The target was a nuclear transport factor 2 family protein from an unclassified Pelagibacterium, and the sequence used may represent one domain of it. Its binding site combined helices and strands rich in aromatic residues and methionines, along with a short loop and a few charged side chains.

Target sequence: MKRAKSDFDAFFQSYVRAYNRSLGESVDVHGIRSHFSESFIAAGPGTVMTGDNDETFTETLQKGYAFYKSIGTRRMEVTSVEVTDIDEEHYLAKVGYQAQYEKDGEAIAIPFCVSYLLEERDGRLKVFGFVAGDEMELYRQHGLIER

The binder was a nanobody, which started as: QVQLQESGGGLVQAGGSLTLSCAVSGLTSSNYVIGWFRQAPGKEREFVAAILWGNGRTYYTDSVKGRFTISRDNAKNTVFLQMNSLKPEDTAVYYCAAQEIFFSPFGILRGDFDYWGQGTQVTVSS

Predicted starting complex, target first:
């Protein structure tokens, strides 16, 4: 089934809304996890890992958001969604983001991209893999972390 | 709390072999990198080898490739460093260390190596 571009835009807007809610009082675990398949591949500089969409993922998310709050993260926005059909049930989406931070009263904005592998699952889109850049290096370059 | 304890160091002749062990406890998930570092007298600590606890993927510094092998036994909660063809320049205190890795909505977050063992001495004589 071929999807309209607007479905992908809505998917990543929903994902980012769950992210932004999670910068508040508590992590929106359901909102985030509902975007992922049962298992997924995560890749970045020098590493390829597997993850399972279970309680381990919940624990990892809690730790990740604690880190994001600690560096002053205020808001994430989707800036672009570029989709390539692989077949009728699989897609590649290159997504541009802009993250906004506050540190010592100074506003900092960082653009970045993540590539996602998406599948059709019971009429819904699910992430079954992603490839990302070096987040920690970006944070160092912008003075958000020093050590 | 993650705890690491090295063993297996000692004195060995050049060309010889040693196996170091690192007993690992307190891992809260499979998302850790366990690594070996070494520090020779008067030098900075340097990376030697690492293994992802969850899937066994390994990494090596160039000077030990082909001579050293890192491995894990998850049933025994132990990481091993097999050191072959040892050279006098391999003389150092060897440290086991752990780094937590997190999945994030936008990638993989890597902490620093925050957990360290006390070290084990390896001395290679000519």
């Amino acid at each position: 089934m071929k999807r309209a571009k607007s479905d992908f835009d809505a998917f990543f807007q929903s994902y980012v809304r769950a992210y932004n809610r999670s910068l508040g009082e508590s992590v929106d675990v359901h909102g985030i996890r509902s975007h992922f398949s049962e298992s997924f591949i995560a890749a970045g500089p020098g590493t390829v890992m597997t993850g399972d969409n279970d309680e381990t993922f919940t624990e990892t998310l809690q730790k990740g958001y604690a880190f994001y709050k600690s560096i002053g993260t205020r808001r994430m926005e989707v800036t672009s969604v570029e989709v390539t059909d692989i077949d009728e049930e699989h897609y590649l989406a290159k997504v541009g983001y802009q993250a906004q931070y506050e540190k010592d009263g100074e506003a900092i904005a960082i653009p970045f991209c993540v590539s996602y592998l998406l599948e059709e699952r019971d009429g819904r889109l699910k992430v079954f893999g992603f490839v990302a850049g070096d987040e920690m290096e970006l944070y160092r370059q912008h003075g958000l972390i020093e050590r | 709390q993650v705890q690491l304890q090295e063993s297996g160091g000692g004195l060995v002749q050049a060309g010889g072999s040693l196996t170091l062990s690192c007993a690992v406890s307190g891992l809260t998930s499979s998302n850790y990198v366990i690594g070996w570092f070494r520090q020779a007298p008067g030098k900075e600590r340097e990376f030697v080898a690492a293994i992802l606890w969850g899937n066994g993927r390994t990494y090596y510094t160039d000077s030990v490739k082909g001579r050293f092998t890192i491995s894990r036994d998850n049933a025994k909660n132990t990481v091993f460093l097999q050191m072959n063809s040892l050279k006098p320049e391999d003389t150092a205190v060897y440290y086991c260390a752990a780094q937590e890795i997190f999945f994030s909505p936008f990638g993989i977050l890597r902490g620093d190596f925050d957990y360290w063992g006390q070290g084990t001495q390896v001395t290679v004589s000519s």

All structures and changes in binding described here were computed by a model, not measured. Residues are numbered sequentially along each chain, not by an antibody scheme.

At the start, the binder's third binding loop, CDR3, supplied most of the interface. Its Phe103, Pro105 and Phe106 lay among the target's aromatic rings, and its Glu100 formed a salt bridge with target Lys63. From CDR2, Asn55 and Tyr59 hydrogen-bonded to the target's backbone.

The first variant combined Phe103His, Pro105Phe, Phe106Tyr and Gly107Phe in CDR3, and was expected to hurt binding badly. Originally, binder Pro105 had nestled against target Tyr15, Tyr19 and Tyr65, and binder Phe106 against target Tyr19, Met76, Tyr97 and Phe112. The variant could not be placed reliably, so its contacts were unknown. Replacing proline and glycine with large rings may have disrupted the loop's shape, but no single edit could be blamed.

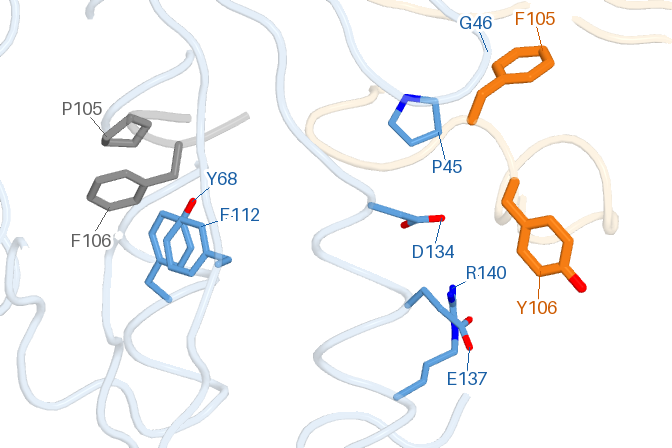
Phe106Tyr and Pro105Phe are laid onto the earlier design's pose, with old side chains in gray, new ones in orange and target residues, including Tyr68 and Phe112, in blue. Only one of the repeated predictions is pictured each time, with dashes for its possible hydrogen bonds; the text goes by what most predictions agree on, which may be fewer bonds.

Phe103Ile, made alone, was expected to help. The binder's phenylalanine had touched target Phe40, Ala42, Met49, Gly51, Phe57 and Thr60. Isoleucine kept Phe40, Ala42 and Met49, gave up the others and reached target Phe130. A compact, branched side chain apparently fitted this hydrophobic strand surface better than a flat ring. This became the best design so far.

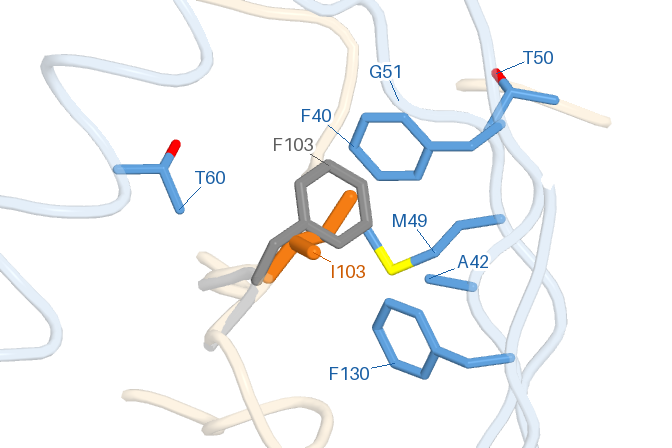
Phe103Ile is shown with target Phe40, Ala42, Met49 and Phe130.

Next came Tyr59Glu, Phe102Ile, Phe106Tyr and Ile108Gly, which together were expected to hurt severely. Binder Tyr59 had bonded to the backbone of target Gly46, while binder Ile108 had covered target Ala42, Ala43, Thr47 and Met49. Glycine has no side chain to cover that surface, a plausible cost, although no dependable pose emerged to confirm it.

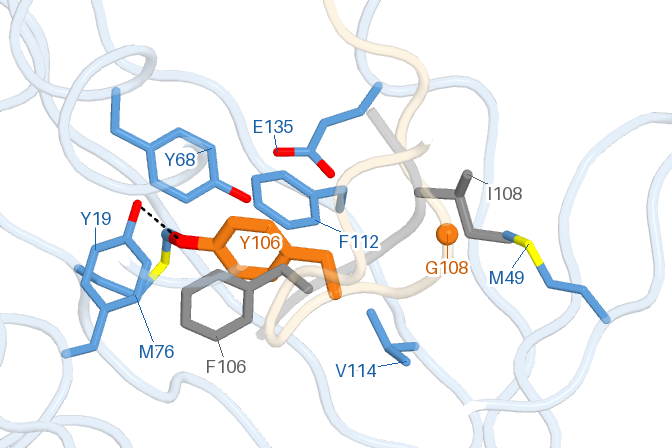
Phe106Tyr and Ile108Gly appear with target Tyr19, Met49, Met76 and Phe112.

Phe102Ser, Phe106Tyr and Leu109Lys were expected to hurt as a set. Binder Ser102 lost the phenylalanine's packing against target Thr60 and Lys63, and the salt bridge from binder Glu100 disappeared. Binder Lys109 kept target Phe67 but exchanged Gly64 and Tyr68 for Glu135 and Met136. The binder's Tyr106 retained the old ring's neighbours, though a hydroxyl can be costly to bury.

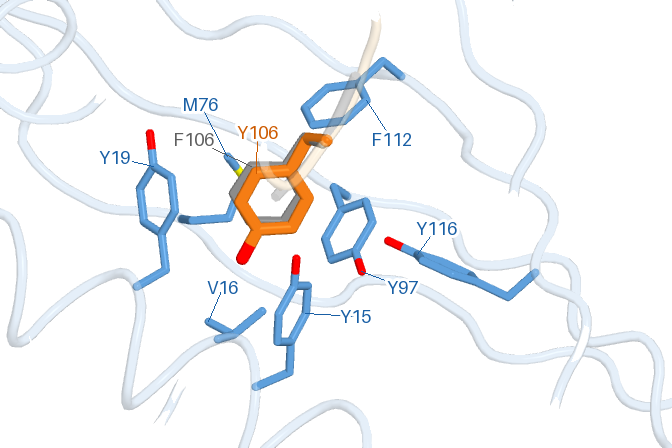
Phe106Tyr is drawn among target Tyr15, Tyr19, Met76, Tyr97 and Phe112.

Pairing Pro105Ile with Leu109Phe was expected to hurt. Binder Ile105 preserved the backbone hydrogen bonds to target Tyr15 and Tyr116, but traded Leu61 and Tyr65 for Phe36. Binder Phe109 left target Tyr68 for Met136, and binder Ile103 slipped off target Ala42. The larger side chains may have shifted the loop, and neither was kept.

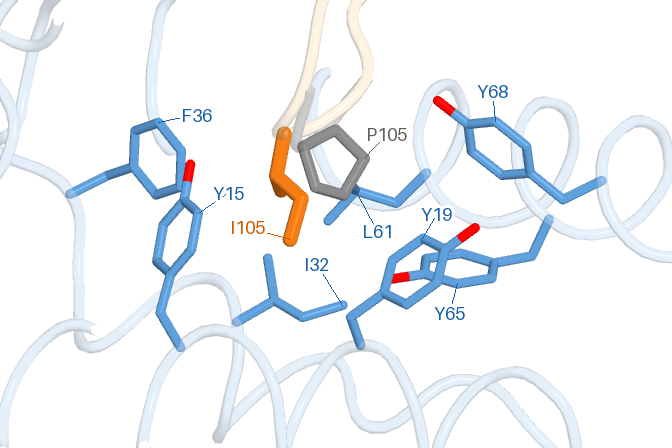
Pro105Ile is shown beside target Tyr15, Tyr19, Phe36, Leu61 and Tyr65.

A variant carrying Phe102Ser, Phe106Val, Gly107His and Leu109Asn was expected to hurt greatly. It shrank binder Phe106 within its aromatic pocket and put polar groups where binder Phe102 and Leu109 had rested on the target helix spanning Thr60 to Tyr68. Lost hydrophobic packing was a reasonable suspect, but the modelled placement was too uncertain to tell.

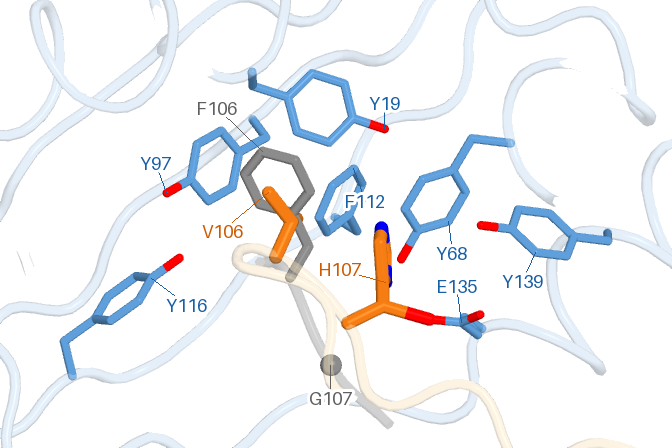
Phe106Val and Gly107His appear with target Tyr19, Tyr68, Tyr97 and Glu135.

Asn31Tyr in CDR1, with Phe102Leu and Gly111Met in CDR3, was expected to help. Where binder Asn31 had reached only target Met49, tyrosine extended to Thr56 and Thr60 as well. Binder Leu102 held on to target Thr60 and Lys63, and binder Met111 grazed target Phe67. Binder Ile103 also gained packing on target Phe57 and a backbone hydrogen bond to Thr60. Broader coverage probably contributed, though the edits shared the credit. All three joined Ile103 in the best design so far.

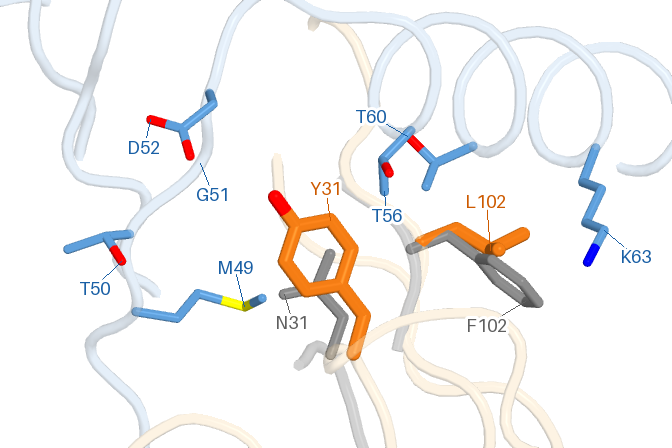
Asn31Tyr and Phe102Leu are shown with target Met49, Thr56, Thr60 and Lys63.

The combination of Arg57Leu, Gly107Glu and Leu109Met was expected to hurt. Unlike the glycine it replaced, binder Glu107 hydrogen-bonded to target Tyr68 and Tyr139, but it also brought a negative charge close to target Glu135. Repulsion may have outweighed the new bonds. Meanwhile, binder Met109 lost target Glu135 and Met136 while gaining Gly64, and binder position 57 stayed peripheral.

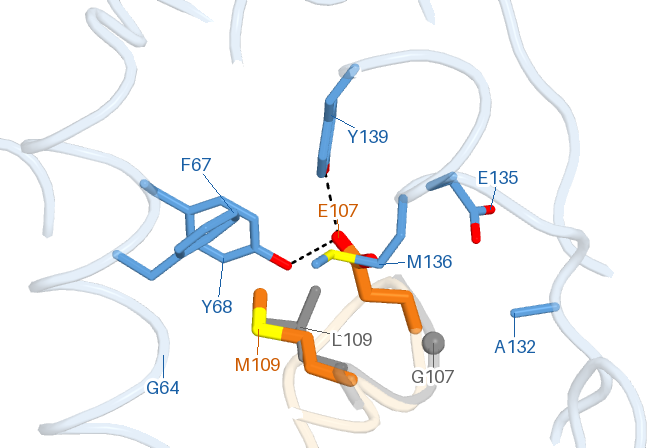
Leu109Met and Gly107Glu are drawn with target Phe67, Tyr68, Glu135 and Tyr139.

Ser30Asp in CDR1 was expected to make little difference. Neither side chain had a lasting contact with the target, which probably explained why the added charge was tolerated. The best design so far kept its serine.

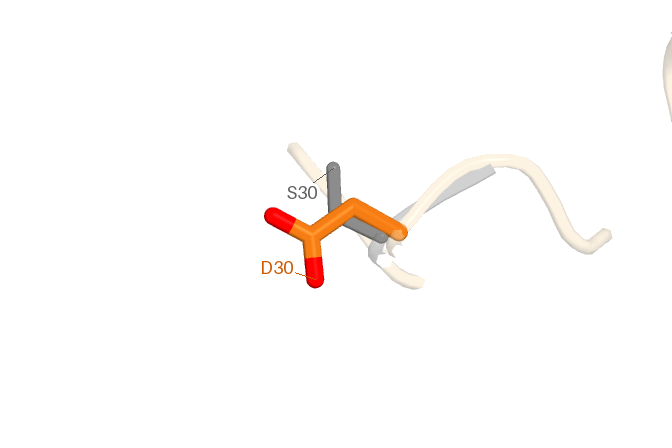
Ser30Asp is shown with no target residue near enough to draw.

Tyr31Asn, Leu102Phe and Met111Gly restored starting residues alongside a new edit, Ser104Ala, and the result was expected to hurt. Binder position 31 withdrew from target Thr56 and Thr60, and binder position 102 also lost Thr60. Alanine at binder position 104 still touched target Tyr68, but lacked the hydroxyl that had bonded to Tyr68 and Glu135. Because a favorable set of edits was undone at the same time, the serine's own value remained unclear.

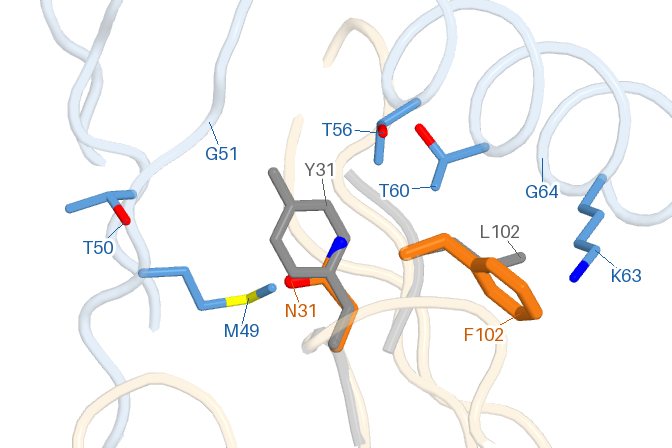
Tyr31Asn and Leu102Phe appear beside target Met49, Thr56, Thr60 and Lys63.

Together, Arg57Tyr, Ile101Val and Arg110Asp were expected to hurt. Binder Tyr57 settled against target Val48, and binder Val101 still met target Met49. Binder Asp110 lost the arginine's faint contacts with target Pro45, Gly46 and Thr47. These modest differences did not clearly explain the outcome.

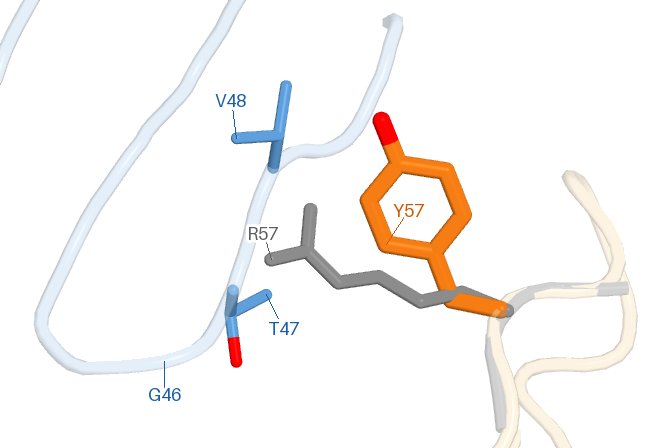
Arg57Tyr is shown with target Gly46, Thr47 and Val48.

On its own, Glu100Ile was expected to hurt. The binder's glutamate had paired with target Lys63, whereas isoleucine merely brushed that lysine. Binder Ile103 also lost its backbone bond to target Thr60. New hydrogen bonds from binder Arg57 and Arg110 apparently did not compensate, suggesting that the charge pair was worth preserving.

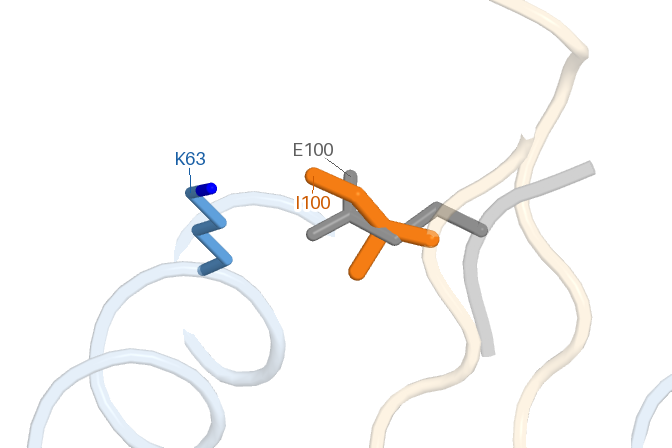
Glu100Ile is drawn next to target Lys63.

The single edit Gly107Val was expected to hurt substantially. The binder's glycine had only skimmed target Phe130, Ala132 and Glu135, while valine pressed against Glu135. Despite gains at binder Tyr31 and Phe106, the backbone bonds from binder Ile103 to target Thr60 and from binder Pro105 to target Tyr116 vanished, and binder Ile108 left target Met49. Glycine may have allowed a close fit or backbone shape that a branched residue could not. A residue with little contact can still matter.

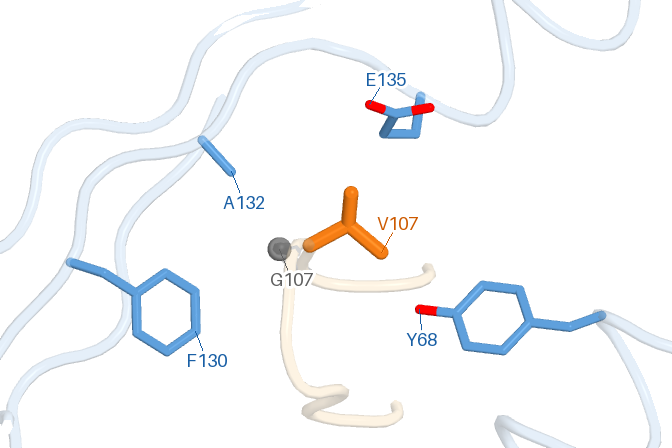
Gly107Val appears with target Tyr68, Phe130, Ala132 and Glu135.

Ser29Asn and Arg110Lys, introduced as a pair, were expected to help. Both firmed up marginal contacts: binder Asn29 rested on target Thr56, and binder Lys110 packed against and hydrogen-bonded to target Thr47. Either could have supplied the gain, and both entered the best design so far.

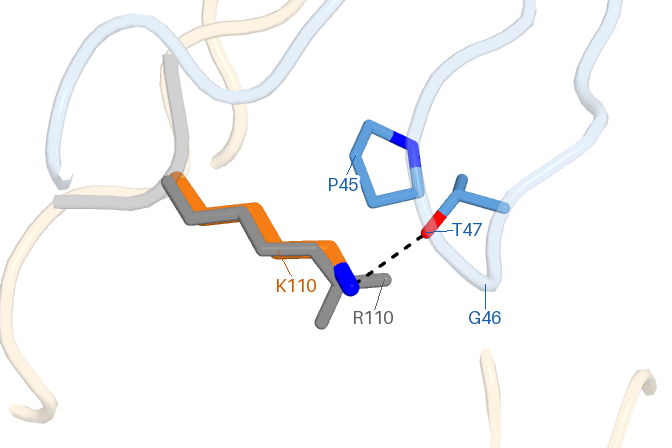
Arg110Lys is shown beside target Pro45, Gly46 and Thr47.

A variant with Ser30Asp, Leu52Asn, Ile101Leu and Asp112Pro was expected to help. Binder Leu101 lay on target Met49 as isoleucine had, binder Asn52 hardly reached the target, and binder positions 30 and 112 stayed out of steady contact. Elsewhere, binder Tyr31 and Arg57 gained hydrogen bonds to the backbones of target Thr50 and Gly46, respectively. Binder Ile103 regained target Ala42, while binder Pro105 lost target Tyr19. The benefit may therefore have been indirect, and all four edits were kept.

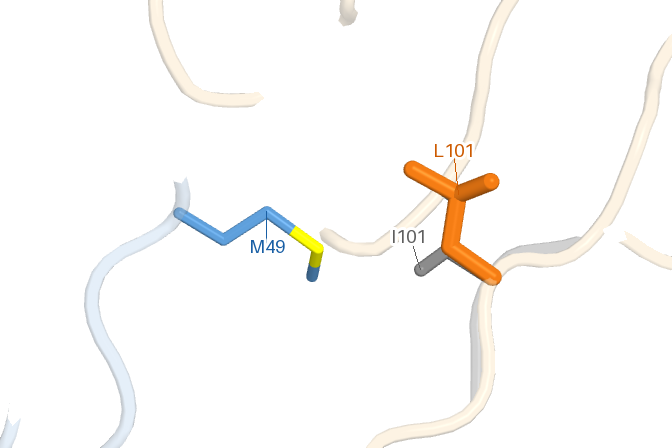
Ile101Leu is drawn with target Met49.

That variant was the best overall, with a confidently modelled interface and predicted binding far better than the starting design's. It carried Ser29Asn, Ser30Asp, Asn31Tyr, Leu52Asn, Ile101Leu, Phe102Leu, Phe103Ile, Arg110Lys, Gly111Met and Asp112Pro.

Final sequence: QVQLQESGGGLVQAGGSLTLSCAVSGLTNDYYVIGWFRQAPGKEREFVAAINWGNGRTYYTDSVKGRFTISRDNAKNTVFLQMNSLKPEDTAVYYCAAQELLISPFGILKMPFDYWGQGTQVTVSS

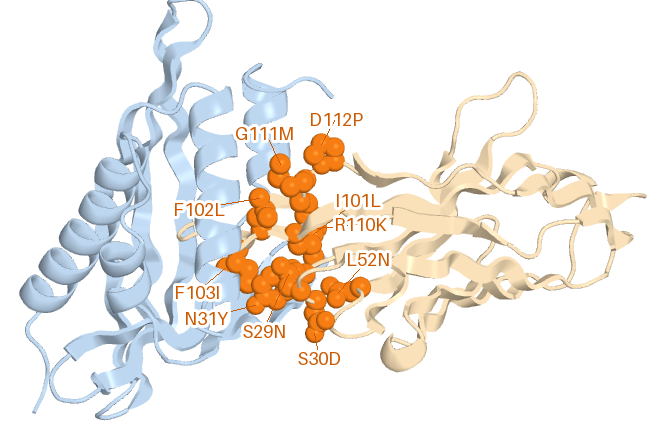
The whole final complex is shown with the target in pale blue, the binder in pale orange and side chains that differ from the start as orange spheres.

The predictions favored a binder with a hydrophobic, closely fitted CDR3. That meant Ile103 and Ile108 on the target's strands, Pro105 and Phe106 among its aromatic rings, and Leu102 and Leu109 along its helix. Single edits gave the clearest support for isoleucine over phenylalanine at binder position 103, glycine at 107, and a glutamate at 100 facing target Lys63. Grouped edits more tentatively favored the binder's Tyr31 for its reach, Ser104 and Lys110 for their hydrogen bonds, and Asn29 for its packing, while CDR2 held the target's backbone. The predictions argued against adding a side chain at binder position 107 or removing the charge at 100 and, less directly, against making the loop's hydrophobic residues polar or enlarging those at 105 and 109.